Editing an antibody against a cyanobacterial DUF4351 protein

The antibody Fv examined here covers a mostly helical surface of a DUF4351 domain-containing protein from Cyanophyceae. At its centre, a short loop leads into a helix bearing a leucine and nearby glutamates, with glutamines and nonpolar side chains to either side. All structures and changes in binding described here are predictions of a computational model, not observations.

Target sequence: MRESVIYQDILQKGIAQGLAQGLAQGLAQGFAQGEKQGEVAVILRQLHRFCGPINLEIESRIQSLSKPQLEELSKALLDFTKLADLQQWLDSH

Starting design: VH: QVQLVQSGAEVKKPGASVKVSCKASGYTFTDYSMHWVRQAPGQGLEWMGYINPDFGYTKYAQNFQDRVTMTRDTSISTAYMELSRLRSDDTAVYYCARFSGKIDGPMGLDYWGQGTTVTVSS VL: DIVMSQSPSSLSASVGDRVTITCKSSQSLFYEGRNKNELAWYQQKPGKSPKLLIYWASSRESGVPDRFSGSGSGTDFTLTISSLQPEDFATYYCQQTYYGLTFGQGTKLEIK

The two are predicted to dock like this:
Amino acid sequence: MRESVIYQDILQKGIAQGLAQGLAQGLAQGFAQGEKQGEVAVILRQLHRFCGPINLEIESRIQSLSKPQLEELSKALLDFTKLADLQQWLDSH
Amino acid sequence: QVQLVQSGAEVKKPGASVKVSCKASGYTFTDYSMHWVRQAPGQGLEWMGYINPDFGYTKYAQNFQDRVTMTRDTSISTAYMELSRLRSDDTAVYYCARFSGKIDGPMGLDYWGQGTTVTVSS
Amino acid sequence: DIVMSQSPSSLSASVGDRVTITCKSSQSLFYEGRNKNELAWYQQKPGKSPKLLIYWASSRESGVPDRFSGSGSGTDFTLTISSLQPEDFATYYCQQTYYGLTFGQGTKLEIK
């Protein structure tokens, strides 16, 4: 799990983008919103790579996940090979 | 009694930017994504992208990716679409529309604003 | 990107006629997770905003008359108006909601 260079790099870039966007705002709430924005963007890009195109319903469902659920999904998606794997994960969570 | 009320018509020169507002009422603003769709005179509908108002996540259509910015202000239930580096072929009516993505309900753009005419001319 | 193609581009018909408009997508719109097709139909009258008629390919939006029906699966979809009324003069658009959102070019329905 520590050896997942792709996911660690993507997460750090997403956090850096959120911090860059949030610097103009200068607020703790701005950082929290920017951090979730970055996490969702990264997860959706990876899901697109591992599962193919994600429909708008699933995209919206992922956006409503809590931060712990997003973190859990970011680990689980490493084993996904098709959209059905994601659907099954979402249905059990 | 869902209502989306957009800002008024704009006339712009090429190279300028335009920012259209969309004020929502009659529902919880942060529960539904807000989409933007434009329609050039005599032409069809063109999807531009959406914003999730809850935390500001955006997704843009490829054609607009480098020119469009969508934002919102949750304190006044208002979404914004800004289009930069305007050209004459950006002349269109711009609509905001709410997306109803409910599992057991409609899957589509169920309520639309009245449209904002943007004219780009030299 | 999923390309949506409508036919015909325009159509003239009389009150009482049965009208059929078709929409084809470049990729399947069938979503296995819900066993539904990600296809919507909109009606737009001149000078007005579009109105959602049909979602999930065949489900009517609240307040839409029974004469409007949607059918089809995969890549081929149809909007049918079973008995055309004078107020049905409009342009009709299909839209996929599977990946991104794209509209068909529109079908202008003129009533004789």
């Amino acid at each position: 799990m520590r050896e997942s260079v792709i996911y660690q790099d993507i997460l750090q870039k997403g956090i850096a983008q959120g911090l860059a966007q949030g610097l103009a705002q200068g607020l703790a709430q701005g950082f929290a919103q920017g951090e979730k924005q970055g996490e969702v963007a990264v997860i959706l890009r990876q899901l697109h790579r591992f599962c193919g195109p994600i429909n708008l319903e699933i995209e919206s469902r992922i956006q409503s996940l809590s931060k712990p659920q997003l973190e859990e999904l970011s680990k689980a998606l490493l084993d996904f090979t098709k959209l059905a794997d994601l659907q099954q994960w979402l249905d059990s969570h | 009694q869902v209502q989306l009320v957009q800002s008024g018509a704009e006339v712009k020169k090429p190279g300028a930017s335009v920012k259209v507002s969309c004020k929502a009422s009659g529902y919880t603003f942060t529960d539904y994504s807000m989409h933007w769709v434009r329609q050039a005179p005599g032409q069809g509908l063109e999807w531009m992208g959406y914003i999730n108002p809850d935390f500001g996540y955006t997704k843009y259509a490829q054609n607009f990716q480098d020119r469009v910015t969508m934002t919102r202000d949750t304190s006044i239930s208002t979404a914004y679409m800004e289009l930069s580096r305007l050209r004459s072929d950006d002349t269109a009516v711009y609509y905001c529309a709410r997306f109803s993505g409910k599992i057991d309900g409609p899957m589509g753009l169920d309520y639309w604003g009245q449209g904002t005419t943007v004219t780009v001319s030299s | 990107d999923i390309v949506m193609s409508q036919s015909p581009s325009s159509l003239s018909a009389s009150v009482g006629d049965r009208v059929t408009i078709t929409c084809k997508s470049s990729q399947s719109l069938f979503y296995e997770g819900r066993n539904k097709n990600e296809l919507a139909w909109y009606q737009q009258k001149p000078g007005k905003s579009p109105k959602l008629l049909i979602y999930w390919a065949s489900s009517r939006e609240s307040g839409v008359p029974d004469r409007f029906s949607g059918s089809g699966s995969g890549t081929d979809f149809t909007l049918t108006i079973s008995s055309l009324q004078p107020e049905d003069f409009a342009t009709y658009y299909c839209q996929q909601t599977y990946y991104g959102l794209t509209f068909g070019q529109g079908t202008k329905l003129e009533i004789k």

Numbering is sequential along each chain. Antibody residues are labelled heavy or light, and all others belong to the target. Each mutant is made from, and compared with, the working design, the best found up to that point.

Heavy Gly56Gln, in CDR-H2, leaves predicted affinity about the same. Glycine only grazes target Gln37, whereas glutamine forms a backbone hydrogen bond with it, to no evident benefit. The edit is not kept.

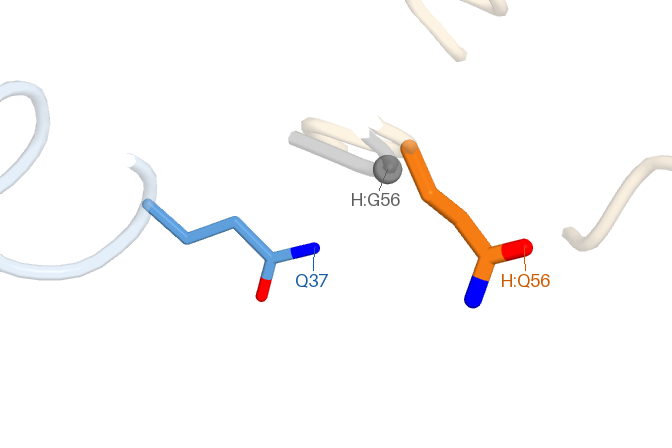
Heavy Gly56Gln beside target Gln37, with the old side chain gray, the new one orange and the target blue. Here and below, any dashes link polar atoms that lie close in one sampled model; only those that persist from model to model count as bonds in the text.

Light Gly33Pro with light Glu38Tyr, both in CDR-L1, makes the modelled interaction stronger. Proline rests against target Gln87, which glycine scarcely reached. Tyrosine still lies against Asn55, but its hydrogen bond goes to Glu57, whose negative charge previously sat near the antibody's glutamate. Relief of that repulsion and a stiffer loop may both help, although their effects cannot be separated. This mutant becomes the working design.

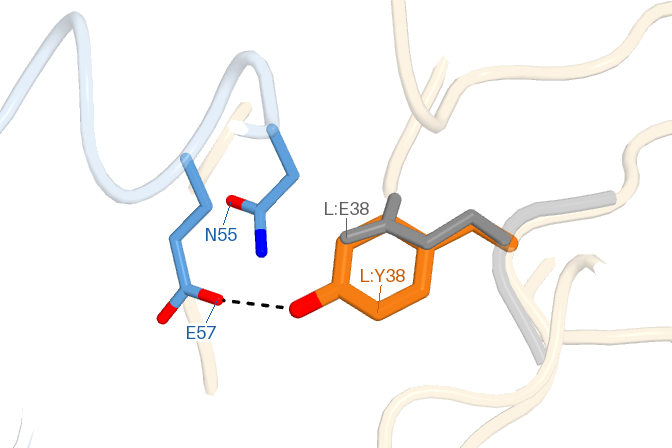
Light Glu38Tyr with target Asn55 and Glu57.

In CDR-H3, heavy Gly101Asn is predicted to be tolerated, with little change. Asparagine turns a marginal contact with target Glu57 into packing, and hydrogen-bonds to its backbone and to Ser60. These bonds may only repay the cost of displacing water, and the edit is set aside.

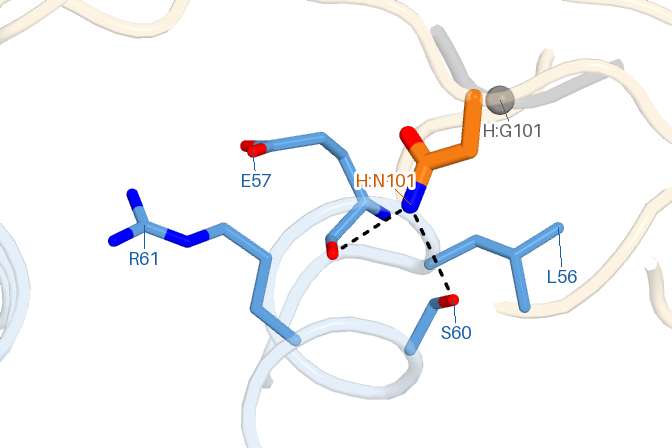
Heavy Gly101Asn with target Leu56, Glu57, Ser60 and Arg61.

The mutant combining heavy Asn52Asp, heavy Tyr57Gly and light Leu101Ile is far inferior by the score and is dropped. It has no reliable pose, so only the old contacts offer clues. Heavy Asn52 hydrogen-bonds to target Gln63, heavy Tyr57 covers Val40, Ala41 and Leu44, and light Leu101 meets Leu56. Uncovering the nonpolar patch is one possible cause.

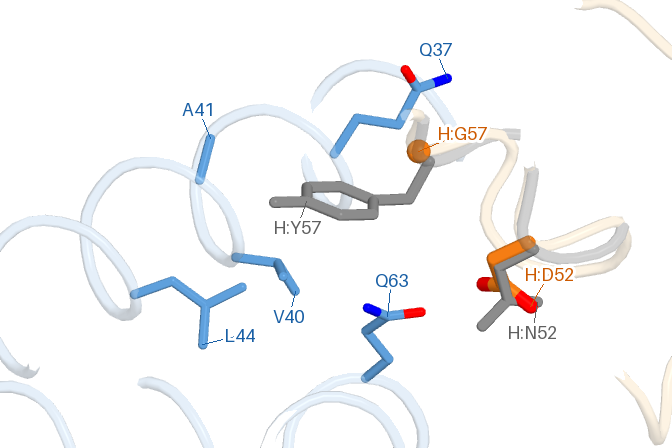
Heavy Tyr57Gly and Asn52Asp, overlaid on the working design's pose, near target Val40, Leu44 and Gln63.

With heavy Phe55Trp, Gly56Ser and Lys59Asn, predicted affinity falls sharply, and none is retained. Heavy Phe55 normally fits among target Lys36, Gln37, Val40 and Gln63, heavy Gly56 skirts Gln37, and heavy Lys59 forms a salt bridge with Glu59. The new geometry is uncertain, but a bulkier ring or the missing charge could be responsible.

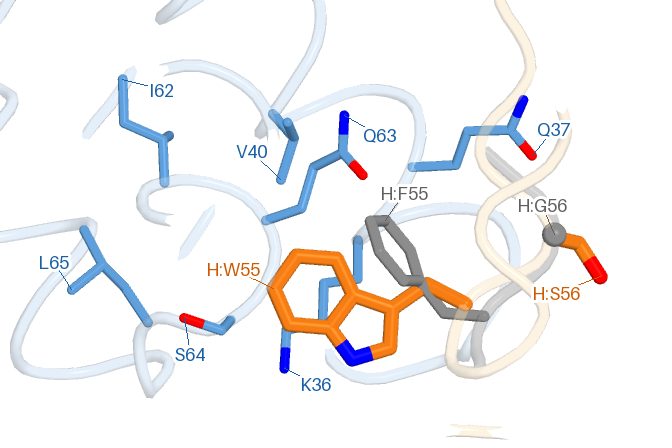
Heavy Phe55Trp and Gly56Ser among target Lys36, Gln37, Val40 and Gln63.

Heavy Asp54Asn is expected to reduce affinity greatly, so aspartate stays. This CDR-H2 residue hardly reaches target Gln33, and the mutant cannot be placed with confidence. The contacts do not explain the loss.

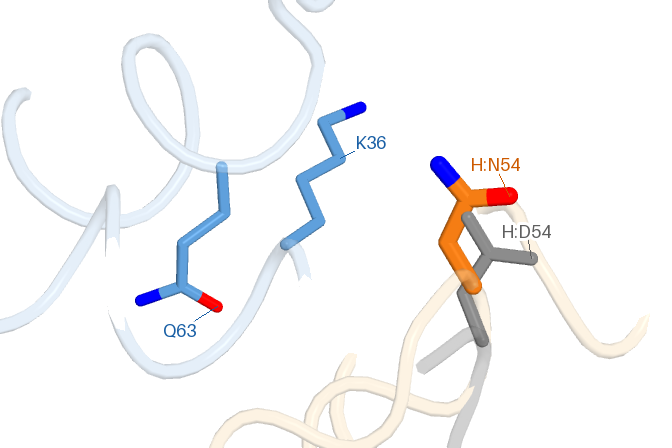
Heavy Asp54Asn near target Lys36 and Gln63.

Together, heavy Tyr50Arg, light Tyr31Leu and light Tyr98Ile are predicted to be severely damaging and are discarded. In the working design, heavy Tyr50 lies on target Leu56 and hydrogen-bonds to Glu59 and Gln63. Light Tyr31 covers Ile58, Leu83 and Gln87, while light Tyr98 engages Asn55 and the Leu56 backbone. With these rings all replaced and no dependable pose, no single edit can be blamed.

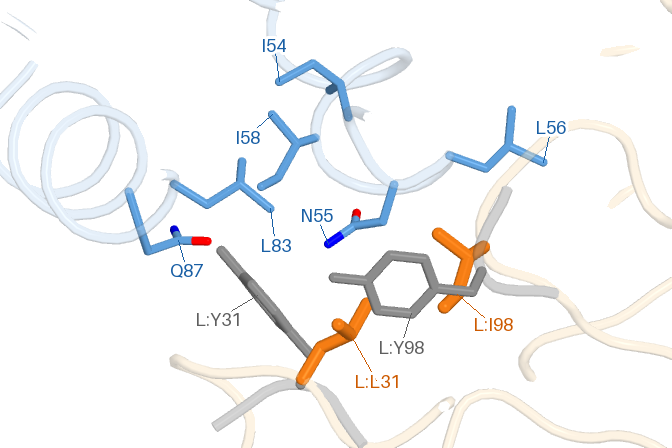
Light Tyr98Ile and Tyr31Leu, overlaid on the working design's pose, near target Asn55, Leu56, Ile58 and Gln87.

Predicted affinity rises with heavy Met107Tyr, which is carried forward. Like methionine, this CDR-H3 tyrosine packs against target Glu57, but it also hydrogen-bonds to that residue's backbone. A ring with a polar tip probably suits this site because it can do both.

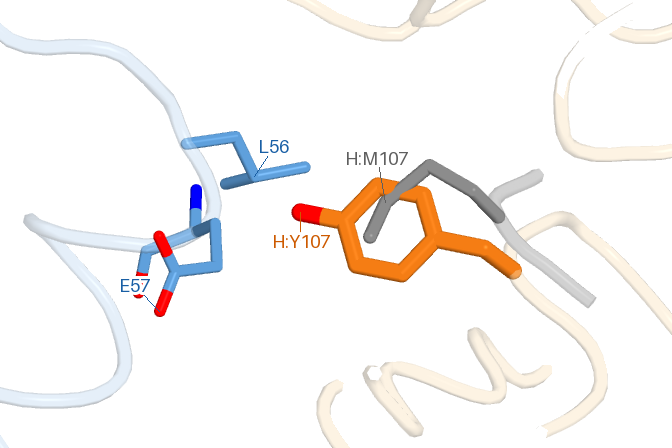
Heavy Met107Tyr beside target Leu56 and Glu57.

Heavy Gly101Asn, light Tyr31Leu and light Arg34Trp give a mutant that is superior by the score and becomes the working design. Arginine's salt bridges to target Glu57 and Asp91 give way to tryptophan packing across Glu57, Ile58, Gln87 and Asp91, with a hydrogen bond to Asp91. Light Lys36 now pairs with Glu57, perhaps compensating. Leucine sits against Asn55 and Gln87, giving up Ile58 and Leu83, while asparagine only brushes Glu57 and Ser60. The backbone hydrogen bond between light Glu32 and Gln87 is also new. The gain belongs to the combination.

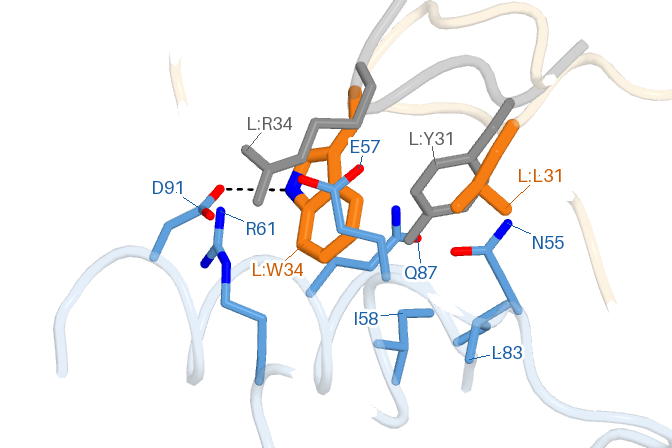
Light Arg34Trp and Tyr31Leu with target Asn55, Glu57, Ile58, Gln87 and Asp91.

Light Tyr98Arg, in CDR-L3, makes the modelled interaction much weaker and is not adopted. Tyrosine packs against target Asn55 and forms backbone hydrogen bonds with Asn55 and Leu56, whereas arginine makes only glancing contact. The ring may therefore hold the two backbones in register.

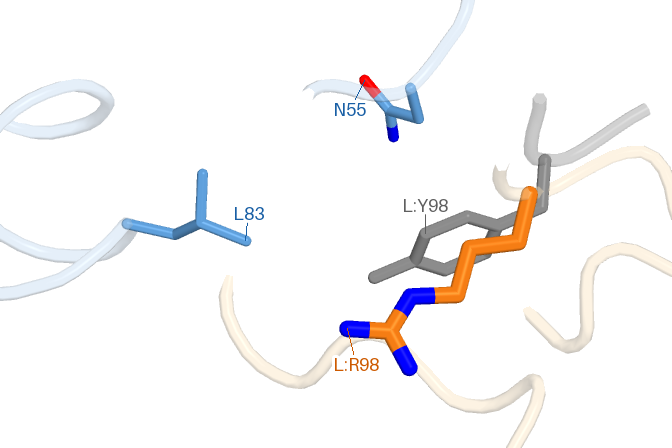
Light Tyr98Arg near target Asn55 and Leu83.

For heavy Tyr107Gln with light Pro33Leu and Tyr99Thr, predicted affinity falls steeply. Glutamine loses the packing and backbone hydrogen bond at target Glu57, leucine keeps Gln87 but not Ala84, and threonine scarcely reaches Pro53, where tyrosine rested. Thinner contact at several sites probably adds up, and the working design stands.

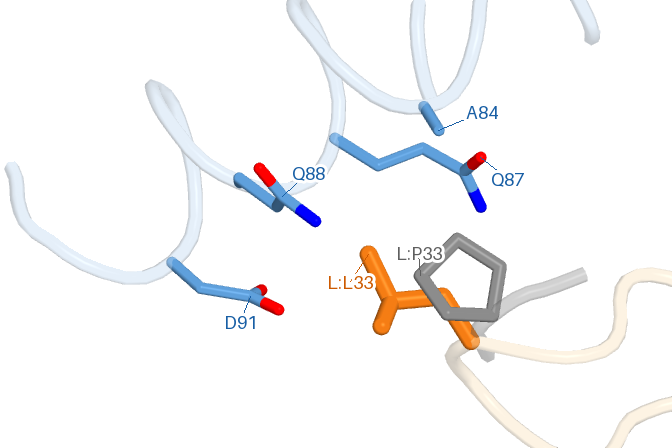
Light Pro33Leu with target Ala84, Gln87, Gln88 and Asp91.

Heavy Tyr50Phe with light Trp34Tyr and Tyr38Asp is also far inferior by the score and is left behind. No trustworthy pose emerges. Phenylalanine lacks the hydroxyl for bonding to target Glu59 and Gln63, tyrosine offers less surface than tryptophan, and aspartate could return a negative charge to the vicinity of Glu57. Any of these might contribute.

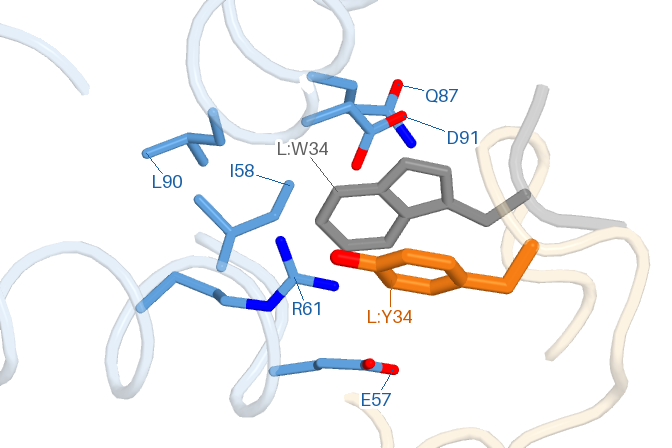
Light Trp34Tyr, overlaid on the working design's pose, near target Glu57, Ile58, Gln87 and Asp91.

Light Trp34Arg and Tyr38Glu, which restore the starting residues, are expected to reduce affinity markedly. Arginine regains a salt bridge to target Glu57, but light Lys36 loses its own and tryptophan's broad packing disappears. Glutamate hydrogen-bonds to Asn55 in place of Glu57. An acid may be poorly suited here, although the paired edits cannot establish that. Neither is kept.

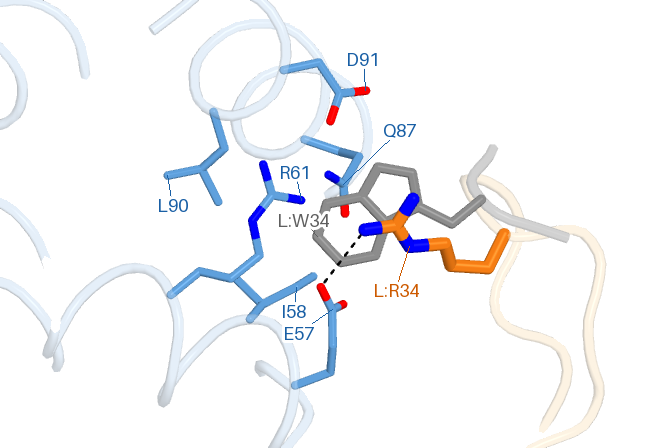
Light Trp34Arg with target Glu57, Ile58, Arg61, Gln87 and Asp91.

With light Tyr38Thr and Tyr98Asn, the modelled interaction gets far weaker, so both tyrosines remain. Each contacts target Asn55, and between them they also hold Leu56 and Glu57. The mutant's placement is unresolved, but shorter side chains plausibly leave this stretch unsupported.

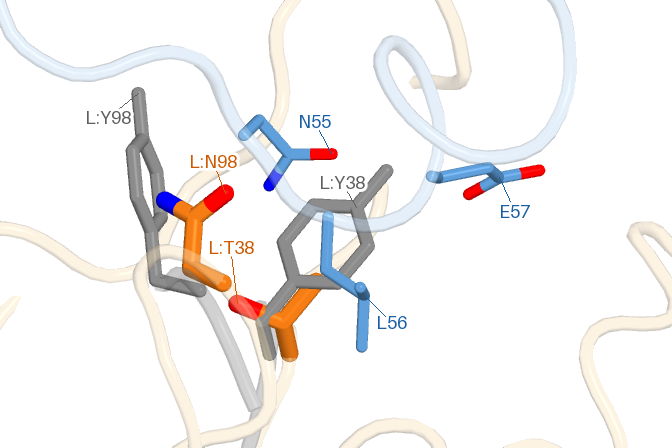
Light Tyr98Asn and Tyr38Thr, overlaid on the working design's pose, beside target Asn55, Leu56 and Glu57.

Heavy Asn52Leu with light Leu31Ile and Leu101Trp is predicted to be highly damaging and goes no further. Leucine cannot reproduce asparagine's hydrogen bond to target Gln63, isoleucine alters the branching beside Asn55 and Gln87, and tryptophan may crowd Leu56. Without a credible pose, these remain conjectures.

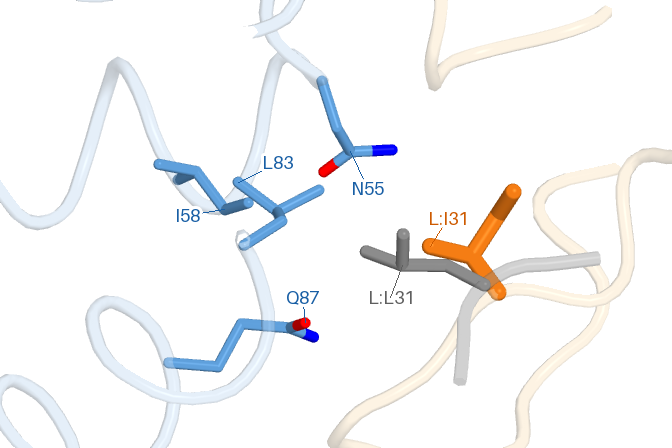
Light Leu31Ile, overlaid on the working design's pose, near target Asn55, Ile58, Leu83 and Gln87.

Heavy Tyr50Ile alone causes a large fall in predicted affinity and is rejected. The complex cannot be modelled confidently, but isoleucine has neither the ring that covers target Leu56 nor the hydroxyl that reaches Glu59 and Gln63. One or both features appear important.

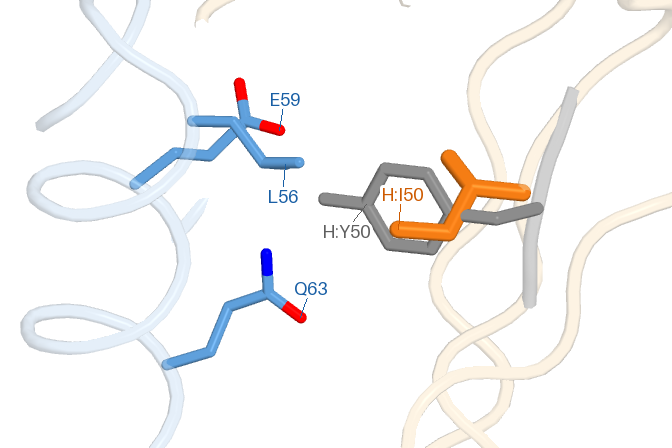
Heavy Tyr50Ile, overlaid on the working design's pose, with target Leu56, Glu59 and Gln63.

Light Trp34Lys is about level by the score, and tryptophan is retained. Lysine keeps the packing against target Glu57 but gives up Ile58, Gln87 and Asp91. Tryptophan's wider contacts thus seem dispensable, perhaps because a positive charge also suits this acidic neighbourhood.

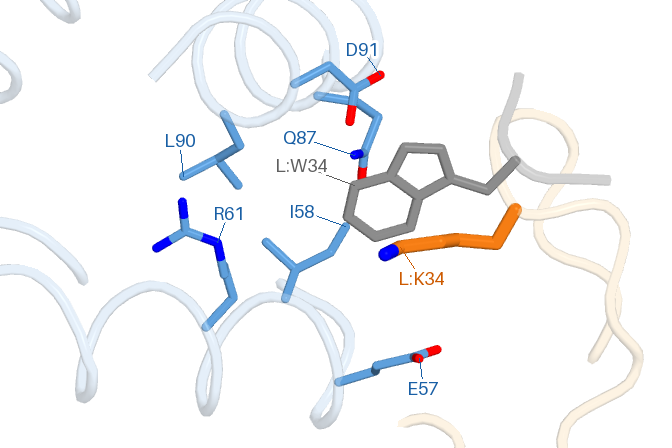
Light Trp34Lys with target Glu57, Ile58, Gln87 and Asp91.

The best design overall carries heavy Gly101Asn and Met107Tyr with light Tyr31Leu, Gly33Pro, Arg34Trp and Glu38Tyr. It is far superior to the start by the score, and its interface is predicted with moderate confidence.

Final design: VH: QVQLVQSGAEVKKPGASVKVSCKASGYTFTDYSMHWVRQAPGQGLEWMGYINPDFGYTKYAQNFQDRVTMTRDTSISTAYMELSRLRSDDTAVYYCARFSNKIDGPYGLDYWGQGTTVTVSS VL: DIVMSQSPSSLSASVGDRVTITCKSSQSLFLEPWNKNYLAWYQQKPGKSPKLLIYWASSRESGVPDRFSGSGSGTDFTLTISSLQPEDFATYYCQQTYYGLTFGQGTKLEIK

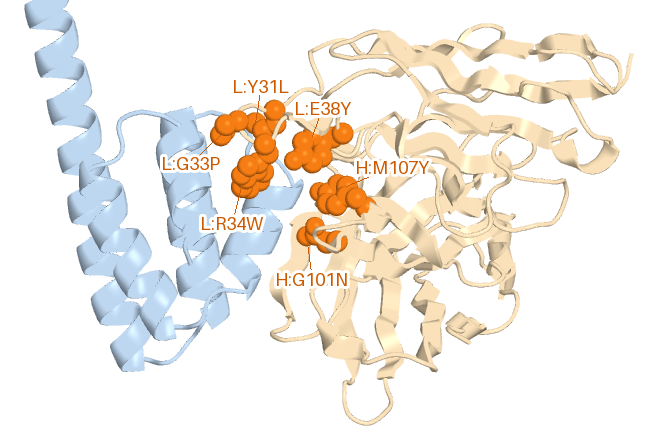
The final complex, with the target pale blue, the antibody pale orange and side chains that differ from the start as orange spheres.

The predictions favor a binder that surrounds target Asn55, Leu56 and Glu57 with side chains able both to pack and to hydrogen-bond. Single edits support tyrosine at heavy 50, heavy 107 and light 98, and combined edits support it at light 38. Evidence from combinations alone also favors proline at light 33, leucine at light 101, aromatic rings at heavy 55, heavy 57 and light 99, and heavy Asn52 and Lys59 as partners for target Gln63 and Glu59. Light 34 accepts tryptophan or lysine, while extra hydrogen bonds at heavy 56 or 101 bring no clear predicted gain alone. The predictions argue against replacing the central tyrosines, placing an acid beside target Glu57, or changing heavy Asp54 to asparagine, however slight its contact appears.